# Exploring substitutions in a nanobody against RsfS

The target is ribosomal silencing factor RsfS from Planctomycetota.

Target sequence: MVEKQVMDNKEFAFEAAKIAAGLNCTDVKVVDLRGKSPATEFFVIATSTSARQSRTVADDIDDFAEEAGHARYGRAGYDIGRWILLDYVDVVVHVFDAESRDYYQLESLWGDAKEYAVAE

Starting nanobody, numbered sequentially along the chain: QVQLQESGGGLVQPGGSLRLSCAASGSTISDAYVGWYRQAPGKQREPVAISDYRGLALYAEPVKGRFTISRDNAQNKVYLQMNSLKPEDTAVYYCWLPSFGADGPSWGQGTQVTVSS

Predicted complex (target, then binder):
């Protein structure tokens, strides 16, 4: 039987970002928070065009996370779909609609953290 | 319904310190992201600090090293310790809880911070 391995946190973050980009999310980024906060290592940030797209992205990422050995610690905002948060402890995924992303401006809080733009 | 009440603002000289407090009611903050935003006259509201329930704390670049967000989940309160204050820190400061629902974010009423010699 194949033994399940836990995917490296950075690799998981990038694969989650690729899933979002592949489902036509825009402005997809991975943010490296290592050394900036002890609570988590990476954010994945993506913009969707509809609540349905956001939920589909979240579902696909969560399915992948399960296969990658990353259990979901928490989820918020799924039903409304304007800002969905998927918490995998060391990787946290944020899927925003464009209005919410601009409104909250969470990106201004990463300061000098390294950001990686992710394309499909 | 969550209600937020900020306090602790005032007039302070450059280099001084203030501690802002935010009391939340109507819901517990123990499982929520909480934050502080500020708005200077004629400018957009901008985030200053955010804290999650696990202790993640992120700060806007202009305040990093000078401001510290903290929370007291038992008292349902959020704090912002502001040290080494500068005139550019002058703004109304708002306590904030994200809303993942249709109603948008929960804001407090704001507290004025003025840094002037």
């Amino acid at each position: 039987m194949v033994e399940k391995q836990v995917m490296d946190n950075k690799e998981f973050a990038f694969e989650a970002a690729k899933i979002a980009a592949g489902l036509n999310c825009t402005d997809v980024k991975v943010v490296d928070l290592r050394g900036k906060s002890p609570a988590t290592e990476f954010f994945v940030i993506a913009t969707s065009t509809s609540a349905r797209q956001s939920r589909t992205v979240a579902d696909d990422i969560d399915d992948f996370a399960e296969e990658a050995g990353h259990a979901r610690y928490g989820r918020a905002g799924y039903d409304i779909g304007r800002w969905i948060l998927l918490d995998y402890v060391d990787v946290v995924v944020h899927v925003f609609d464009a209005e919410s992303r601009d409104y909250y401006q969470l990106e201004s809080l990463w300061g000098d953290a390294k950001e990686y733009a992710v394309a499909e | 319904q969550v209600q937020l009440q900020e306090s602790g603002g005032g007039l302070v000289q450059p280099g001084g310190s203030l501690r802002l407090s935010c009391a939340a009611s109507g819901s517990t903050i123990s499982d929520a992201y909480v934050g502080w935003y500020r708005q200077a006259p004629g400018k957009q509201r901008e985030p200053v600090a955010i804290s999650d329930y696990r202790g993640l704390a992120l700060y806007a670049e202009p305040v990093k090293g000078r401001f510290t967000i903290s929370r007291d989940n038992a008292q349902n309160k959020v704090y912002l310790q502001m040290n080494s204050l500068k005139p550019e820190d002058t703004a109304v400061y708002y306590c904030w809880l994200p809303s993942f629902g249709a109603d948008g974010p929960s804001w407090g009423q704001g507290t004025q911070v003025t840094v002037s010699s």

All structures and binding changes here are computed by a model, not measured.

## 1. I50N

Nanobody I50, in CDR2, rests against target L109. Replacing it with asparagine is predicted to weaken binding. The model cannot place the mutant reliably, but a polar amide is probably a poor partner for leucine. The starting sequence remains the working design.

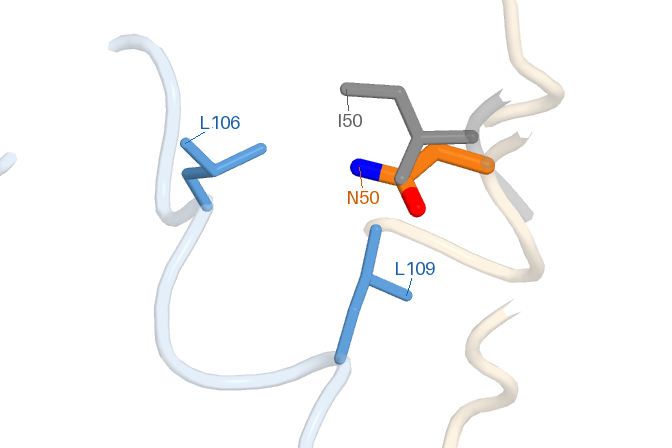
I50N near target L106 and L109, with the old side chain gray, the new one orange and target residues blue. These views use one predicted model apiece and draw its polar contacts as dashes; the text counts only contacts that most of the models share.

## 2. Y53K

In CDR2, Y53 lies against target Y73 and hydrogen-bonds to target D87. With lysine here, predicted binding is essentially unchanged. K53 still meets Y73 but forms no bond to D87, suggesting that this hydrogen bond is dispensable. Tyrosine stays.

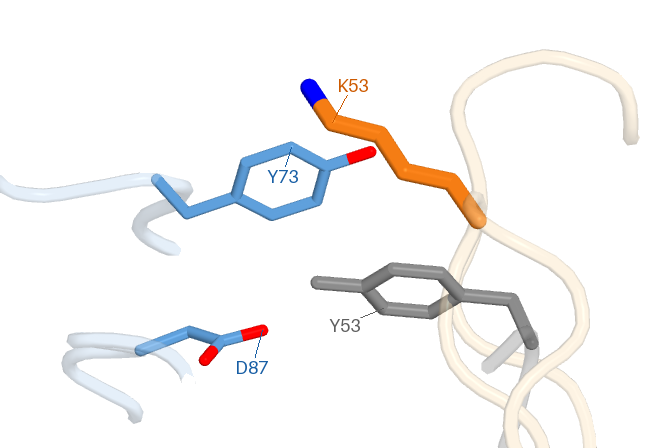
Y53K with target Y73 and D87.

## 3. Y59I

Y59, also in CDR2, only grazes target L109. The isoleucine mutant ranks about level and is not kept. Its contact is just as faint. The salt bridge from nanobody R54 to target D87 disappears, as do contacts of nanobody F100 with target G77 and W83, without evident cost.

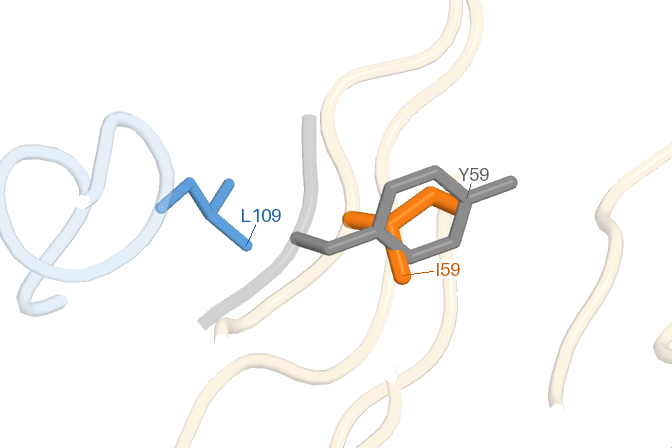
Y59I with target L109.

## 4. L56N

CDR2 residue L56 touches target A39 and F43. The calculation has no clear preference between leucine and asparagine. N56 keeps A39 and loses F43, so the latter contact seems to matter little here. Leucine is retained.

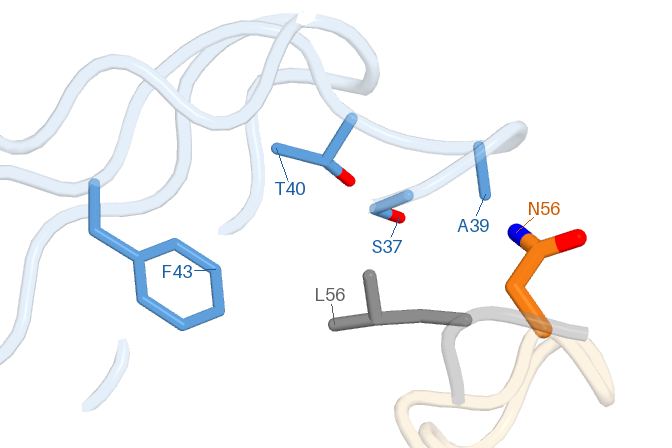
L56N with target S37, A39, T40 and F43.

## 5. G104E

Nanobody G104, in CDR3, brushes target Y104. Glutamate in its place is predicted to strengthen binding, and the mutant becomes the working design.

The contacts do not explain the gain. E104 has no consistent partner, while nanobody L58 loses target L109 and nanobody P105 loses target Y104. Replacing a flexible glycine may restrict the shapes the loop can take.

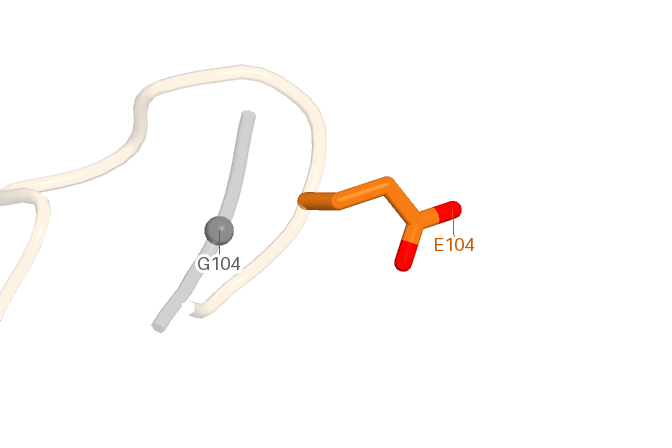
G104E, with no target residue close enough to draw.

## 6. Y53L and S99R

Y53 contacts target Y73 and D87, while S99 in CDR3 lightly touches target I80 and Y104. With leucine and arginine introduced together, predicted binding is improved, and both are carried forward.

L53 keeps Y73 without the D87 hydrogen bond, and R99 makes no lasting contact. Nanobody R54 trades a hydrogen bond to target T40 for one to the A39 backbone, nanobody K64 bonds to the backbone of target K36, and nanobody L56 leaves target F43. This rearrangement may help, but neither substitution can be credited alone.

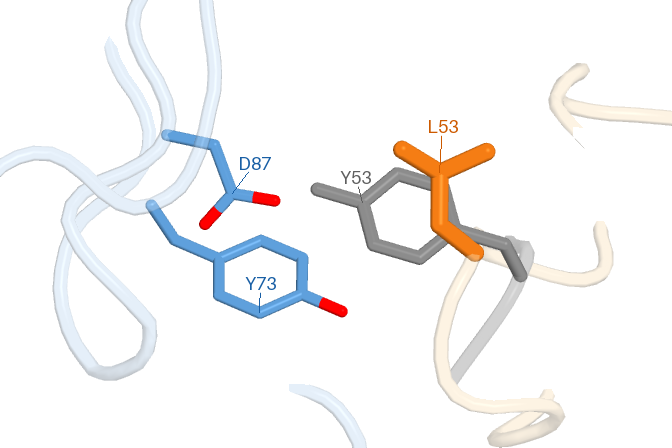
Y53L with target Y73 and D87.

## 7. Y33F

In the working design, Y33 of CDR1 sits against target L85 and hydrogen-bonds to target D87. Removing its hydroxyl makes no appreciable difference to predicted binding. F33 preserves the L85 contact, so the ring appears sufficient. The substitution is not adopted.

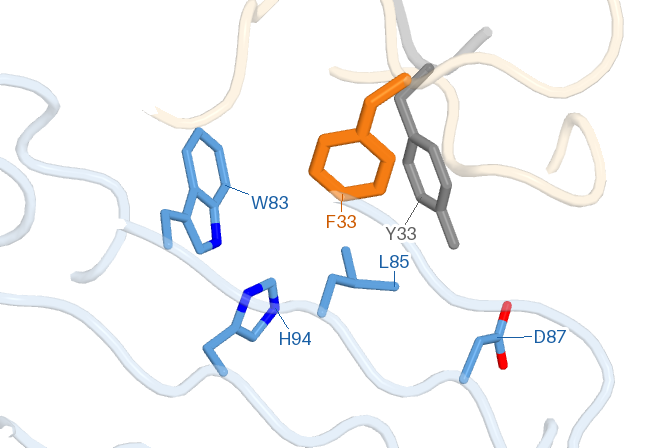
Y33F with target W83, L85, D87 and H94.

## 8. A102L

A102, in CDR3, just reaches target I80. Leucine here is disfavored by the calculation, so alanine stays. Although larger and more hydrophobic, L102 finds no steady partner. The extra bulk may suit the loop poorly, but the contacts give no clear reason.

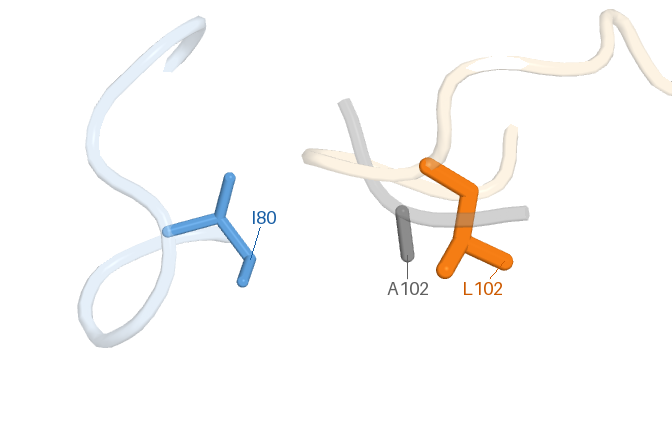
A102L with target I80.

## 9. L56I

Nanobody L56 now rests on target A39. Exchanging it for isoleucine leaves predicted binding about the same. I56 touches target P38 as well as A39, yet, as with asparagine, the altered contacts seem to count for little. The working design keeps leucine.

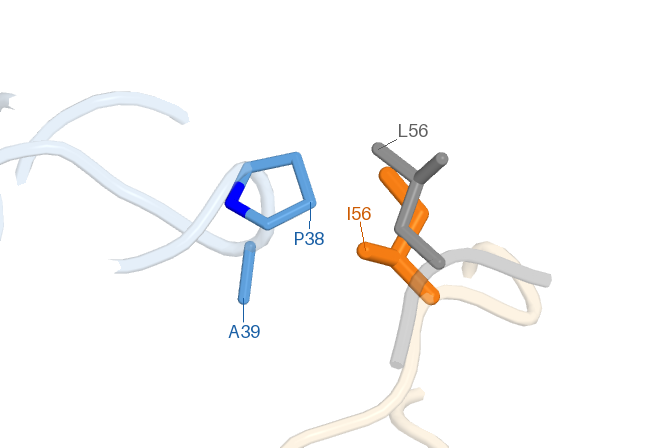
L56I with target P38 and A39.

## 10. Y33E and Y59R

Nanobody Y33 engages target L85 and D87, and Y59 skims target L109. The mutant carrying glutamate and arginine at these positions ranks lower and is dropped.

R59 remains marginal to the interface, while E33 nearly loses L85 and no longer bonds to D87. Putting a negative charge near that aspartate in place of a ring is the likelier problem, though this pair cannot separate the effects.

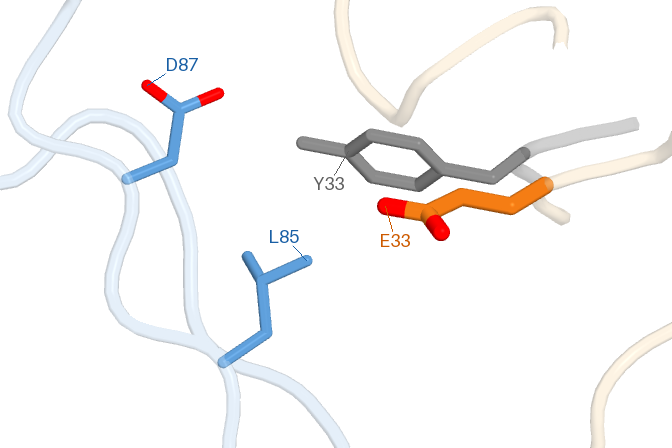
Y33E with target L85 and D87.

## 11. F100L

F100, in CDR3, covers target A76, G77, W83 and L85. Substituting leucine is predicted to destabilize the complex. L100 keeps these contacts except G77, and nanobody P98 loses target W83. New contacts from nanobody A60 to target L109 and from nanobody P105 to target Y104 evidently do not compensate. A flat ring probably fits this patch better than a smaller, branched side chain, and phenylalanine stays.

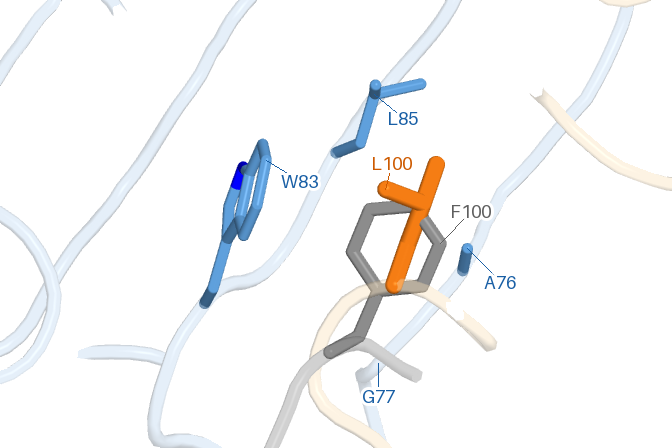
F100L with target A76, G77, W83 and L85.

## 12. R54S and F100W

R54, in CDR2, hydrogen-bonds to the backbone of target A39 and lies along target Y73 and V89. F100 occupies the patch around target W83. With serine at 54 and tryptophan at 100, predicted binding is sharply reduced, and neither is kept.

No dependable bound arrangement emerges. Serine lacks arginine's reach and tryptophan could crowd the patch, so either or both may be responsible.

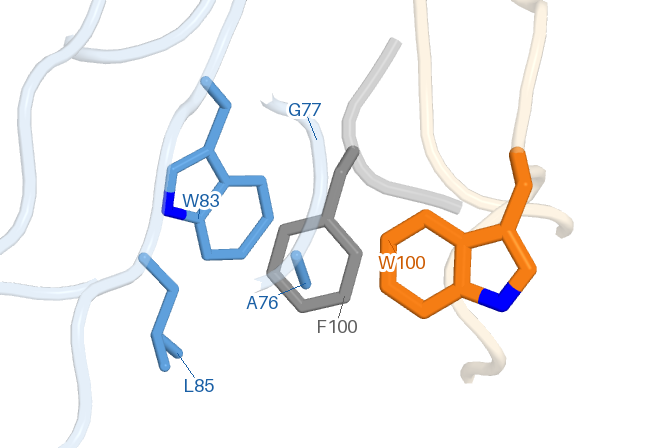
F100W laid onto the earlier design's pose, with target A76, G77, W83 and L85.

## 13. R54M

Here nanobody R54, with its contacts to target A39, Y73 and V89, alone becomes methionine. The mutant ranks far lower, and arginine is retained.

M54 keeps Y73 but loses V89 and the A39 hydrogen bond, while nanobody Q44 leaves target Q105. A long nonpolar chain apparently cannot replace arginine's charged, hydrogen-bonding tip. Losing arginine could therefore also account for the previous result, leaving the effect of F100W unresolved.

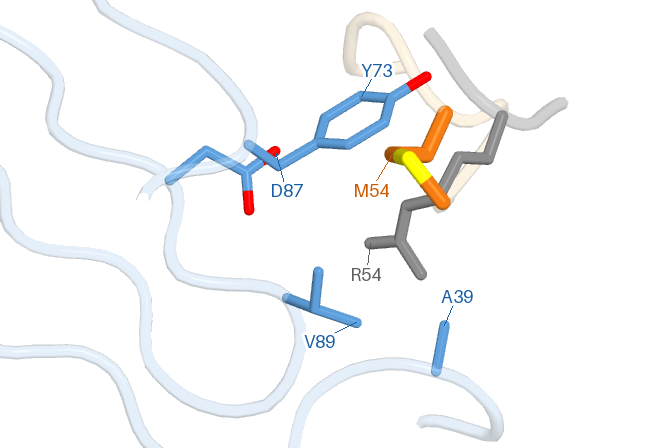
R54M with target A39, Y73, D87 and V89.

## 14. P98Y

P98, in CDR3, touches target W83. Tyrosine here is predicted to strengthen binding greatly, and this mutant becomes the working design.

Y98 spreads across target A76, W83 and L85 and hydrogen-bonds to the backbone of G77 and W83. A ring tipped with a hydroxyl likely suits a hydrophobic patch bordered by accessible backbone.

The nanobody also shifts on the target, which may contribute. Its R45 backbone bonds to target Q105, which its Q44 leaves. Its R54 gives up target Y73 and the A39 hydrogen bond, instead resting against A39 and bonding to T40.

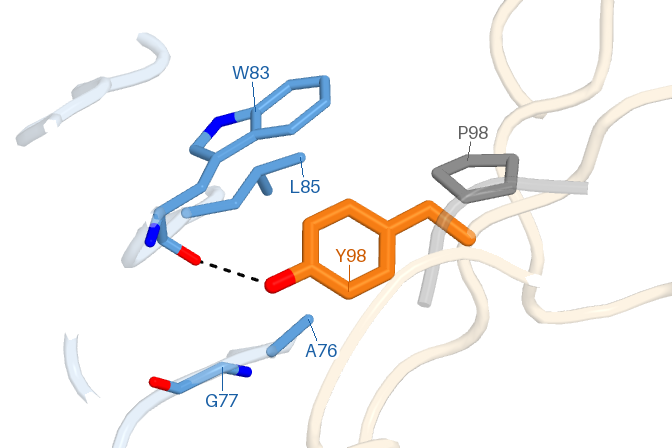
P98Y with target A76, G77, W83 and L85.

## 15. W96P

W96, at the base of CDR3, leans on target W83. The proline mutant ranks about the same and is set aside. P96 has no persistent contact, but nanobody R45, I50 and L53 gain contacts with target Y103, L106 and Y73, respectively. These may offset the loss, or Y98 may already cover W83 adequately.

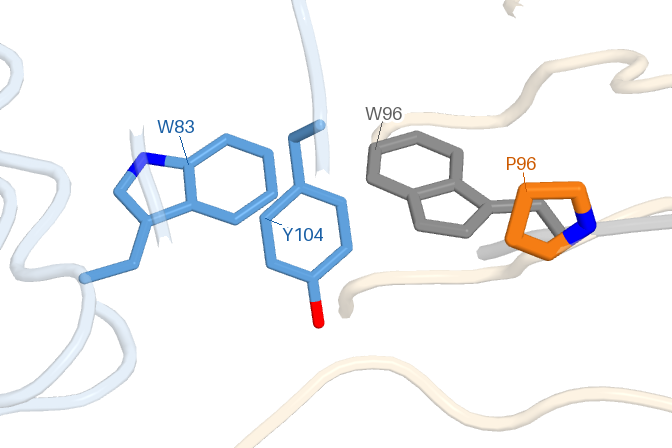
W96P with target W83 and Y104.

## 16. D103P

Nanobody D103, in CDR3, touches target I80 and lies near the similarly charged target D79. With proline, predicted binding hardly moves. P103 keeps I80 and removes the charge pairing, and nanobody Y98 settles against target G77. The repulsion may be mild, or proline may carry an offsetting cost. Aspartate stays.

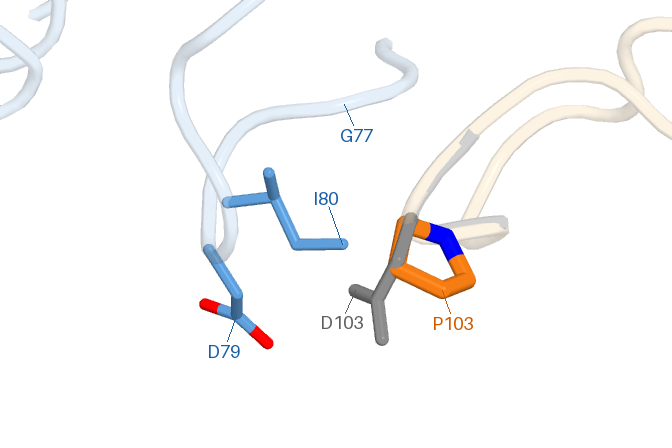
D103P with target G77, D79 and I80.

## 17. G55M

G55, in CDR2, makes glancing contact with target P38. Methionine is neither favored nor disfavored by the calculation and is not adopted. M55 lies against P38, but nanobody R54 loses target A39 and nanobody K64 approaches the positive charge of target K36. These effects may cancel.

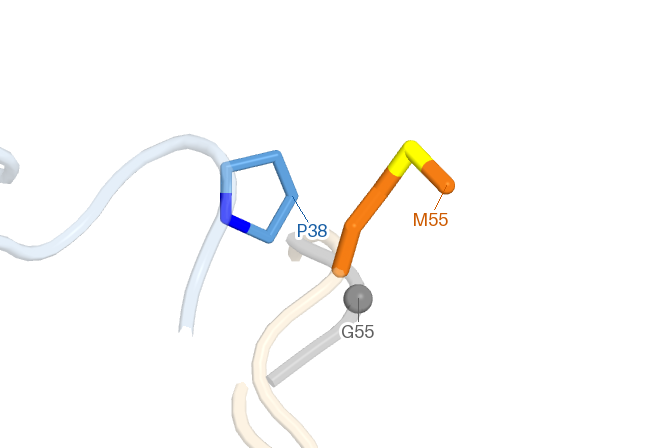
G55M with target P38.

## 18. Y59R

Nanobody Y59, at the fringe of target L109, now becomes arginine on its own. Predicted binding is effectively unchanged, and tyrosine stays. R59 is equally peripheral. This points to Y33E as the cause of the loss in mutant 10, although the working design has since gained P98Y.

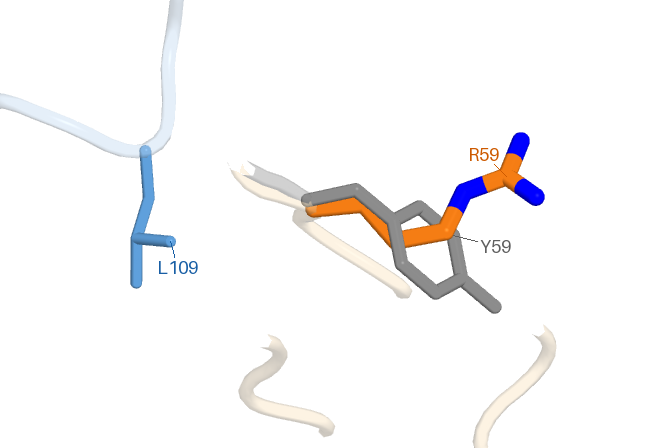
Y59R with target L109.

## What the predictions favor against RsfS

The best design is mutant 14, which carries Y53L, P98Y, S99R and G104E. It ranks far above the start, and its interface is modelled with confidence.

Final sequence: QVQLQESGGGLVQPGGSLRLSCAASGSTISDAYVGWYRQAPGKQREPVAISDLRGLALYAEPVKGRFTISRDNAQNKVYLQMNSLKPEDTAVYYCWLYRFGADEPSWGQGTQVTVSS

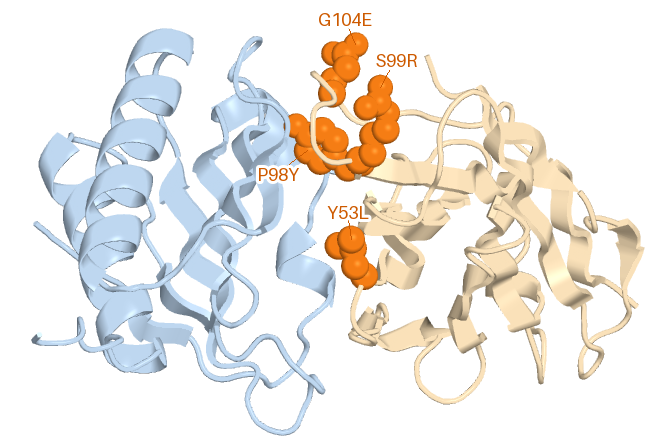
The final complex, with the target pale blue, the nanobody pale orange and side chains that differ from the start as orange spheres.

The predictions favor aromatic residues on the target surface around A76, W83 and L85. Nanobody Y98 supplies both a ring and hydrogen bonds to backbone there. Phenylalanine is preferred to leucine at 100, as tested before P98Y; in the final model it lies along target Y73, G74, R75 and D87. Next to it, the backbones of nanobody G101 and A102 bond to those of target R75 and G77. At 33, either tyrosine or phenylalanine serves against target L85.

Arginine is strongly favored at 54, where it finally contacts target A39 and V89, hydrogen-bonds to T40 and forms a salt bridge with D87. Hydrophobic I50 is favored against target L109. Framework residues Y37, R45, P47 and W107 also engage the target's Y103 to L109 stretch, but were not varied.

Glutamate at 104 and the L53/R99 pair are favored for reasons the contacts leave unclear. Positions 55, 56, 59, 96 and 103 tolerate the substitutions tried without predicted gain. The calculations argue against replacing R54, asparagine at 50, leucine at 100 or 102, and probably an acidic residue at 33.